# Designing a minibinder for an Ada metal-binding domain

The target is a Bacteroidota protein containing an Ada DNA repair metal-binding domain, possibly shown here only in part.

Target sequence: MINHKDMGSNSEERRKVIIPLIRKGYITLAGYKKGKIYGLLTCSSGKRMEVENRVFFKNEAEATTNGYRPCGHCMKDKYEHWKREHTSKITR

Starting binder, 78 residues: NSEEEEMEKAIDEMAELIKELKNASPEEKRRIIAQPFVLSWGLPSRIIYKRLKKRLKNDPEAMKELRKFYIEHLADDQ

Backbone model:
């Protein structure tokens, strides 16, 4: 898990670090740290996220290991599955 | 004017990535498209689109991919 803010002191520096990592497959997902939500790098909600709240993951396993759940907008099917699993745990 | 030069460099890189999309499989397209999308962060979407059109105007297949990219990823930017 990599914090966006730690990749550089300005947007240009951060882009120069991020793009090679995406190209090489070391980053495939983004996360919203405050909400513990992960999603596609191309999620429209993600582009407005502040640098302080954005993290990056190599894959879904890293995201779920860090306690992140799938985005209900760009990963709807996975979110619906996650929701059923966690709702069932609460019933008893 | 170093800010303008850096924006032009980012747009040049976006144009090359968009050209790669025309021959990519659906899975490859998803990986490639994340790069120009992230390059667009913090840049004005209408300026990016106008300048990308200029660079790609003589490549009809790349123009098709650019239109998809704009509709799906830039046009919701207010």
């Amino acid at each position: 898990m990599i914090n966006h803010k730690d990749m550089g002191s300005n947007s240009e520096e951060r882009r120069k670090v991020i793009i090679p990592l995406i190209r090489k497959g070391y980053i495939t997902l983004a996360g919203y740290k405050k909400g513990k939500i992960y999603g596609l790098l191309t999620c429209s909600s993600g582009k407005r996220m502040e640098v302080e709240n954005r993290v990056f993951f190599k894959n879904e396993a890293e995201a779920t290991t860090n306690g992140y759940r799938p985005c209900g907008h760009c990963m709807k099917d996975k979110y619906e599955h996650w929701k059923r699993e966690h709702t069932s745990k609460i019933t008893r | 004017n170093s800010e303008e030069e850096e924006m032009e460099k980012a747009i040049d890189e976006m144009a090359e990535l968009i050209k790669e999309l025309k021959n990519a499989s659906p899975e490859e397209k998803r990986r490639i498209i994340a790069q120009p999308f992230v390059l667009s962060w913090g840049l004005p979407s209408r300026i990016i689109y106008k300048r990308l059109k200029k660079r790609l105007k003589n490549d009809p297949e790349a123009m098709k991919e650019l239109r998809k990219f704009y509709i799906e990823h830039l046009a919701d930017d207010q």

The target's site combines nonpolar side chains (I19, I22, L41, F56) with charged ones (E12, R15, R23, K47). Nothing here is measured: all structures and effects on binding come from a model. Each round alters the baseline, the best binder so far, and substitutions always refer to the binder.

## Round 1

What does L17K + I33E do?

Prediction: It ranks far worse. L17 grazes target R23 and I33 grazes target T42, but with both charged, the model cannot place the binder reliably. Such light contacts explain little; the binder's own fold may suffer.

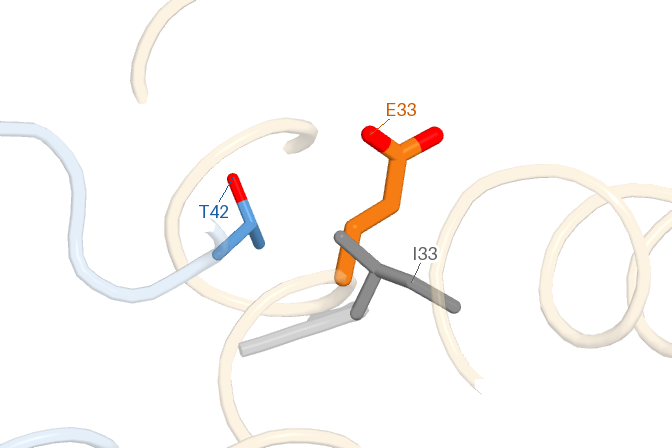
I33E near target T42, with the old side chain gray, the new one orange and target residues blue. Here and below, any dashes link polar atoms that lie close in one sampled model; the text goes by what most predictions agree on, which may be fewer bonds.

## Round 2

How does H73Y fare?

Prediction: It ranks better and becomes the baseline. Like histidine, tyrosine rests against target T42, perhaps covering it more fully with its larger ring. Elsewhere, binder E20 gains a salt bridge to target R23.

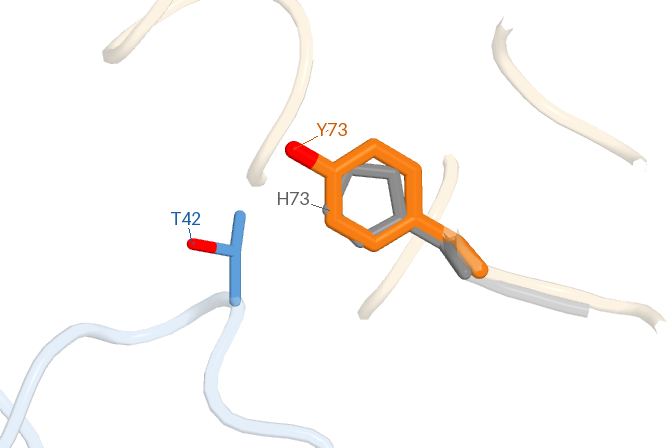
H73Y with target T42.

## Round 3

What follows from E6D + F37Y?

Prediction: The pair is tolerated, ranking about level, and the baseline stays. Tyrosine keeps the ring's contacts with target L41, T42 and K47 and hydrogen-bonds to the C43 backbone. The shorter D6 loses a salt bridge to target R15 and remains near the like-charged target E12. Gain and loss may cancel.

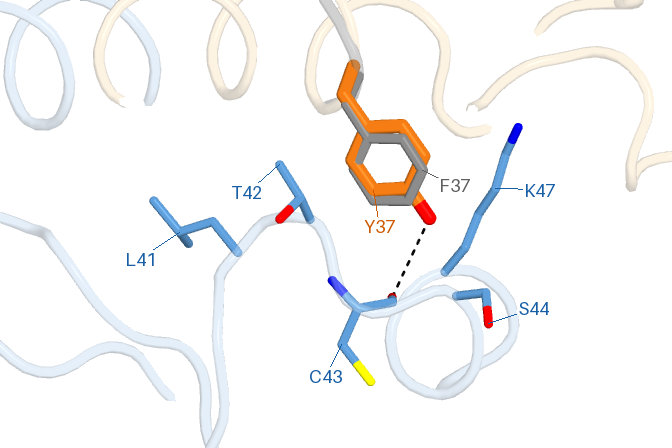
F37Y with target L41, T42, C43, S44 and K47.

## Round 4

What about E6D + N23T + F37Y?

Prediction: The ranking is again essentially unchanged, so none is kept. D6 and Y37 behave as in round 3. Binder loop position 23 makes no lasting target contact as either residue, consistent with N23T adding little.

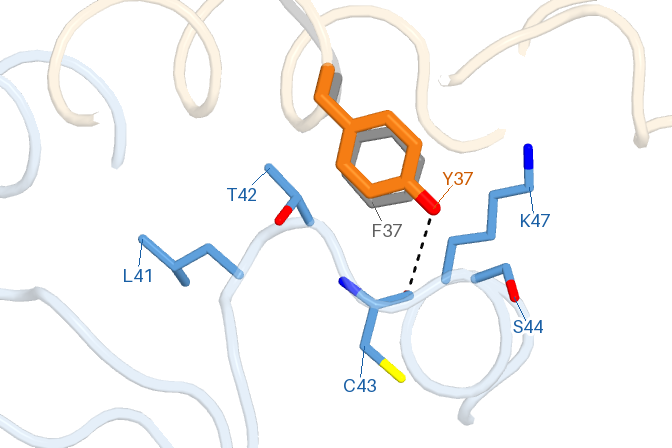
F37Y beside target L41, T42, C43, S44 and K47.

## Round 5

How does K9E + Q35V compare?

Prediction: It ranks worse and is dropped. Valine still meets target I19 and I22 but loses glutamine's packing and hydrogen bond with target R23, while binder V38 loses target I19. E9 also puts negative charge near target E12. Either shortening or repulsion could be responsible.

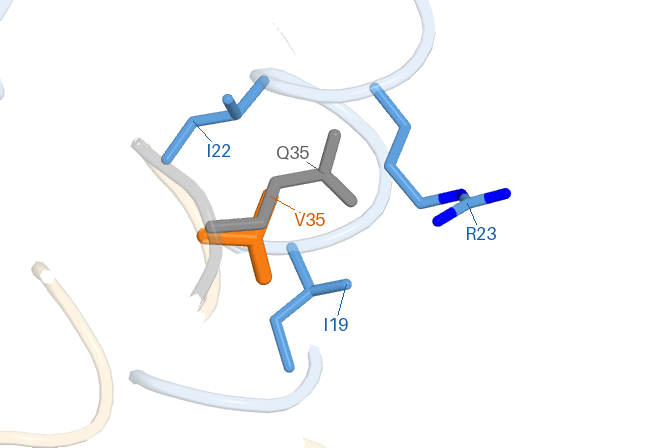
Q35V with target I19, I22 and R23.

## Round 6

What is the effect of L39I + A75E + D77N?

Prediction: The set is highly damaging, leaving no dependable binding mode. In the baseline, L39 lies against target R15 and I19, D77 pairs with target K47, and A75 has no stable partner. Isoleucine's branching might fit poorly and asparagine removes a charge, but the effects cannot be separated.

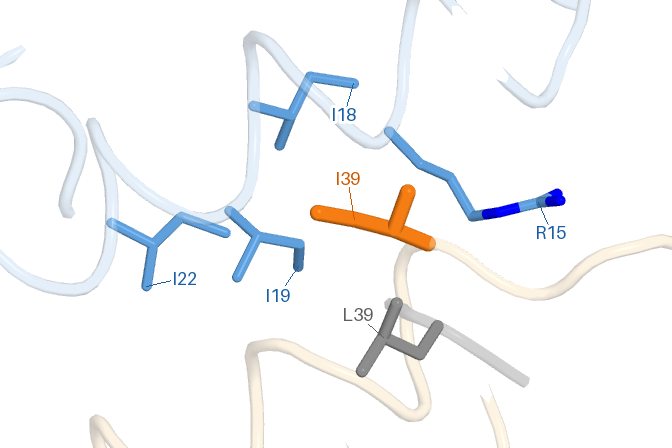
L39I laid onto the earlier design's pose, with target R15, I18, I19 and I22.

## Round 7

Where does L17E + F37M rank?

Prediction: Far worse than the baseline, with the binder's placement uncertain. F37 lies against target L41, T42, C43 and K47, where flexible methionine may not replace a flat ring. Charging L17, which only brushes target R23, is another possible cause.

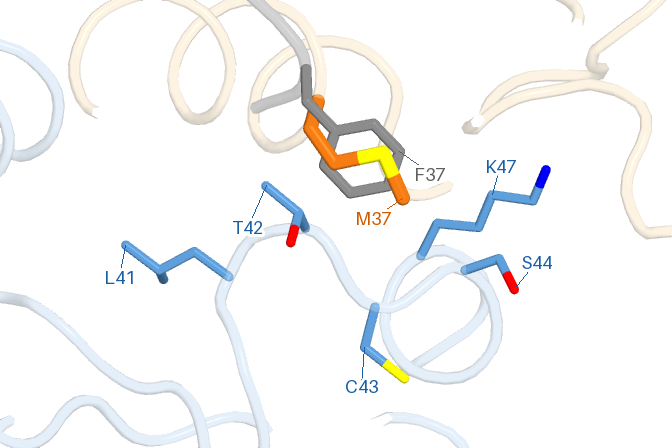
F37M with target L41, T42, C43, S44 and K47.

## Round 8

What happens with L17D + Q78Y?

Prediction: This ranks much worse and yields no trustworthy complex. Q78 has no regular target contact and L17 only a marginal one, so contacts offer little explanation. Aspartate suits helices poorly and may unsettle the binder's first helix.

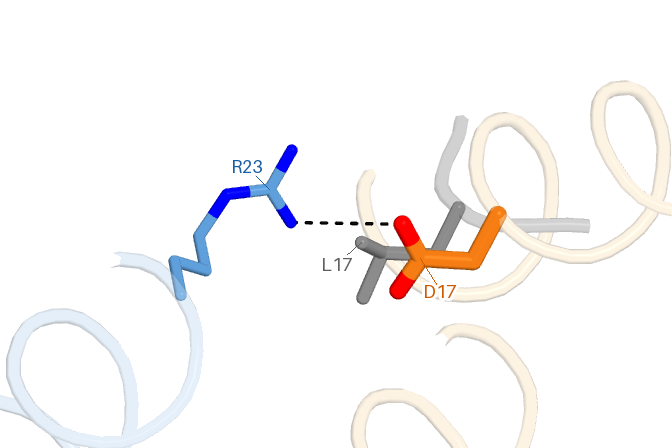
L17D near target R23.

## Round 9

How does L17Y + R31W + F37L perform?

Prediction: It is severely damaging, and the model settles on no clear arrangement. Bulky rings replace L17 and R31, both by target R23, while the ring against target L41, T42, C43 and K47 disappears. Crowding or lost packing could explain it.

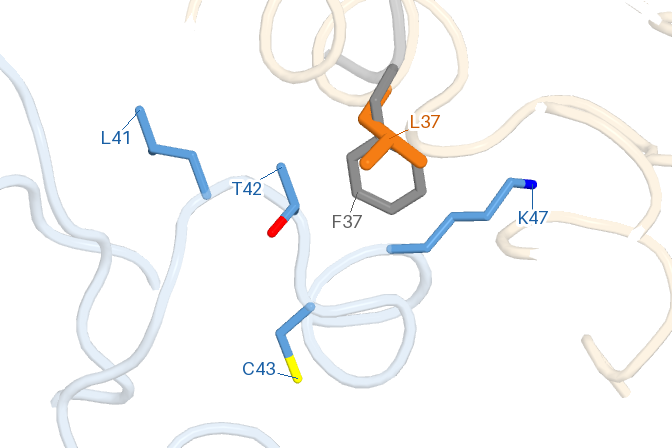
F37L with target L41, T42, C43 and K47.

## Round 10

What comes of Q35M + F37Y?

Prediction: The pair is advantageous and forms the new baseline. Methionine gives up the hydrogen bond to target R23 but still spans I19, I22 and R23, a stretch that plausibly suits a long nonpolar chain. Y37 preserves the ring's packing and hydrogen-bonds to the target C43 backbone. Neither substitution is tested alone.

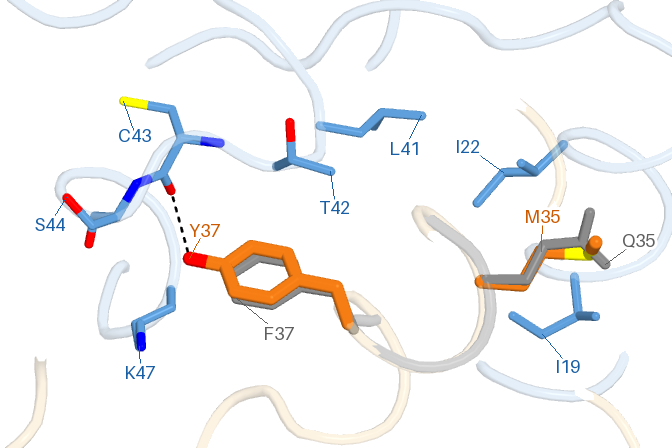
F37Y and Q35M with target I19, I22, L41, T42, C43, S44 and K47.

## Round 11

What does R31I + Y37L do?

Prediction: It ranks far worse, without a credible docked structure. R31 only skims target I22, R23 and G25, whereas leucine removes both Y37's ring and the hydroxyl bonding to target C43. Every nonaromatic replacement at 37 fares badly, though always alongside other changes.

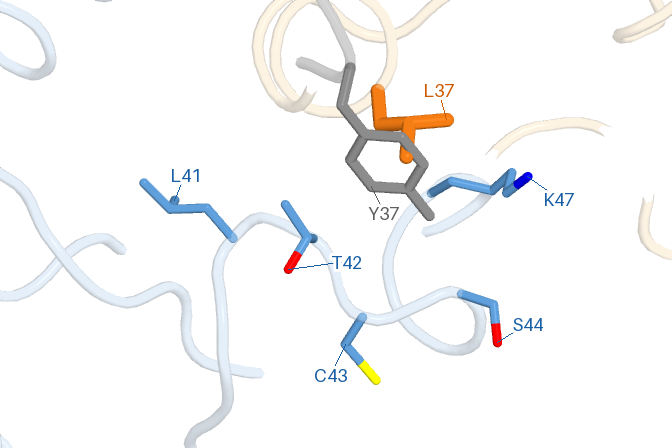
Y37L laid onto the earlier design's pose, with target L41, T42, C43, S44 and K47.

## Round 12

How does W41E fare?

Prediction: This single substitution is very damaging. Tryptophan nestles against target K47, R54 and F56; glutamate instead meets target H4, S11 and V51 and pairs with R14. Binder E13 gains a salt bridge to target R15, but Y37 loses target L41 and its bond to C43. The large ring apparently anchors the pose, and new charge pairs do not compensate.

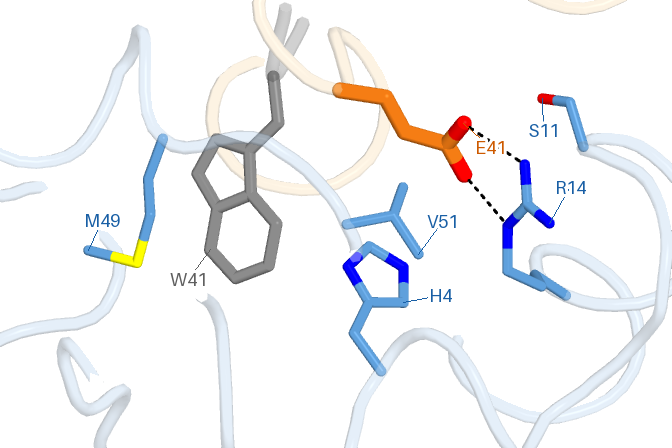
W41E, with the old binder laid onto the new pose and target H4, S11, R14, M49 and V51.

## Round 13

What follows from E6D + L43F?

Prediction: It ranks better, and both carry forward. F43 reaches target R15, where leucine has no consistent contact; aromatic faces often suit arginine. D6 replaces a backbone hydrogen bond to R15 with a salt bridge, though it stays near target E12. That bridge is absent with D6 in rounds 3 and 4, so it seems context-dependent.

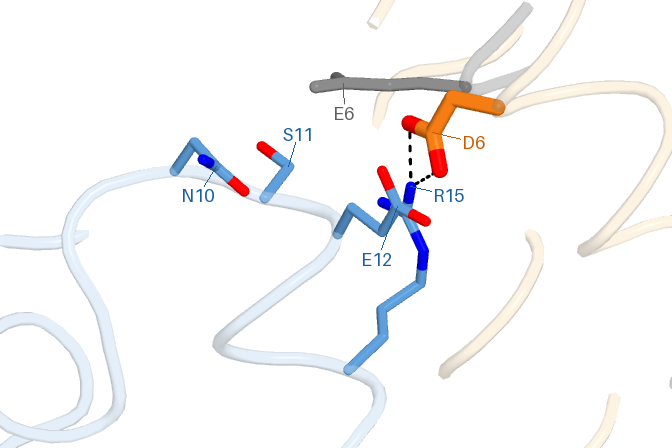
E6D with target N10, S11, E12 and R15.

## Round 14

How does P36I + I47E + I71E compare?

Prediction: The trio is advantageous and becomes the baseline. None of these positions holds a target contact before or after. Binder R31 gains a hydrogen bond to the target R23 backbone, while Y37 loses its bond to target C43 and D6 its packing against target E12. Contacts do not explain the gain, though removing a helical proline may steady the binder.

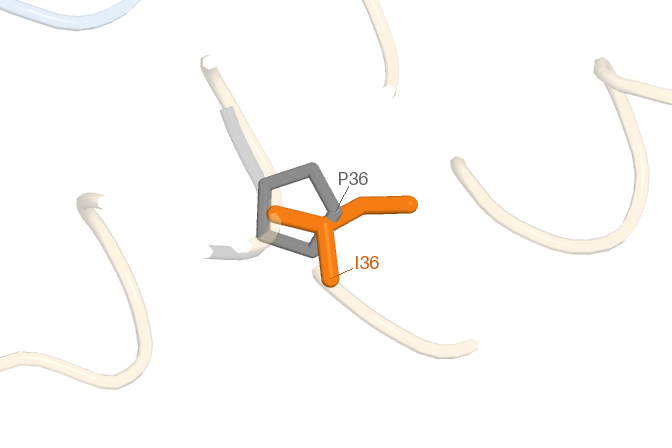
P36I, with no target residue close enough to draw.

## Round 15

What is the effect of D76P?

Prediction: It is tolerated but brings no gain, so D76 stays. Neither residue engages the target persistently, although binder Y37 loses contact with target L41. Proline may cost little so near the chain's end.

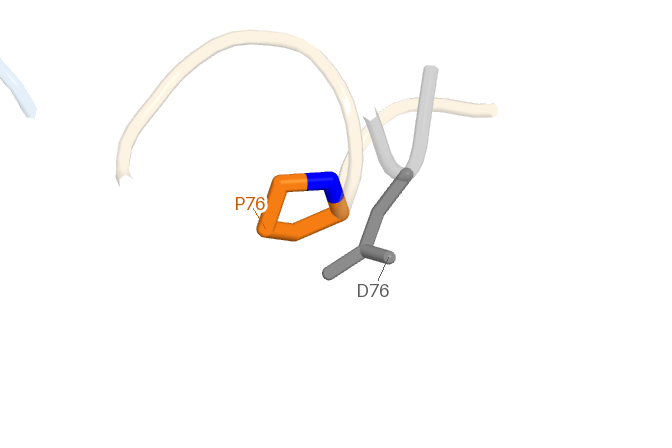
D76P, with no target residue near enough to show.

## Round 16

Where does V38L rank?

Prediction: Worse than the baseline, which stands. Valine fits against target I19 and I22; leucine shifts to target L41 and F56. Binder W41 loses target H4 and F56, and D6 its bridge to target R15, although Y37 regains its bond to target C43. The longer side chain seems to displace the tryptophan.

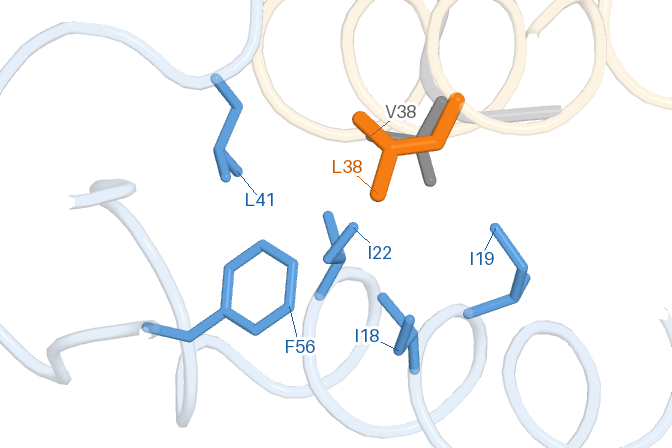
V38L with target I18, I19, I22, L41 and F56.

## Round 17

What happens with R51G + D77N?

Prediction: The ranking hardly moves, and neither is adopted. Binder position 51 has no lasting target contact either way. Neutral N77 reduces the salt bridge with target K47 to a glancing touch, suggesting that the bridge is dispensable.

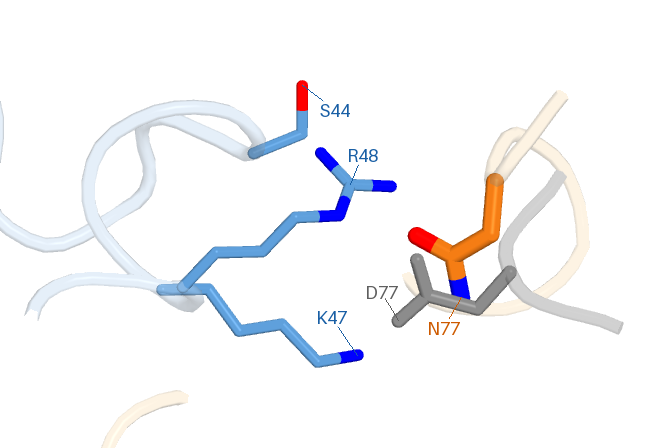
D77N with target S44, K47 and R48.

## Round 18

How does S45N + D77N perform?

Prediction: It ranks about even, leaving the baseline in place. N77 loses target K47, while N45, longer than the serine that grazes this lysine, hydrogen-bonds to it, as does binder S40. These bonds may offset the lost bridge, though round 17 holds level without them.

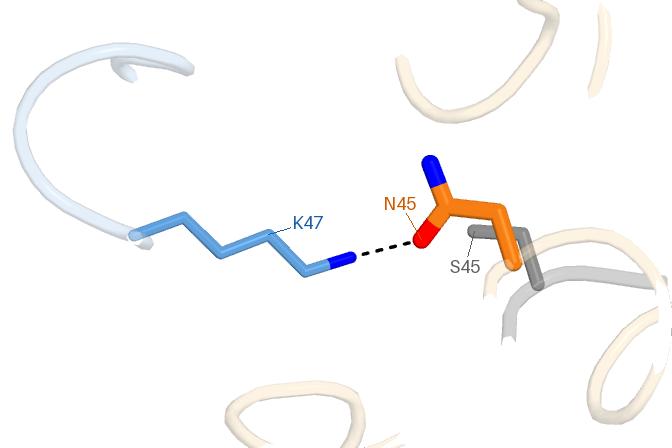
S45N with target K47.

## What the target wants

The best design comes from round 14 and carries E6D + Q35M + P36I + F37Y + L43F + I47E + I71E + H73Y. It ranks far better than the start, with a confidently predicted interface.

Final binder: NSEEEDMEKAIDEMAELIKELKNASPEEKRRIIAMIYVLSWGFPSREIYKRLKKRLKNDPEAMKELRKFYEEYLADDQ

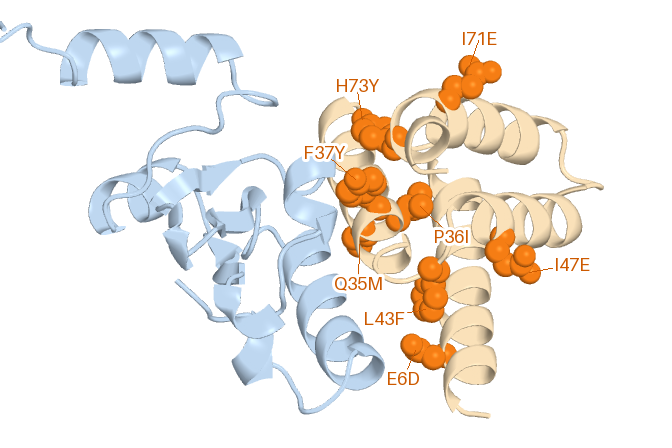
The final complex, with the target pale blue, the binder pale orange and side chains that differ from the start as orange spheres.

The predictions favor an interface carried by the binder's second helix and the following loop. Single substitutions support a large aromatic at 41 against target H4, K47, R54 and F56, compact valine at 38 against target I19 and I22, and tyrosine at 73 against target T42. Combined substitutions suggest a long side chain at 35 across target I19, I22 and R23, an aromatic at 37 by target L41, T42 and K47, leucine at 39 against target I19, and phenylalanine at 43 beside target R15.

Around this core, binder D6, K9 and E20 complement the charges of target R15, E12 and R23 respectively, while binder D77's bridge to target K47 appears optional. The predictions most clearly disfavor glutamate at binder position 41 and leucine at 38. Less certainly, they argue against replacing L17, losing the ring at 37, shortening 35 or placing an acid at 9.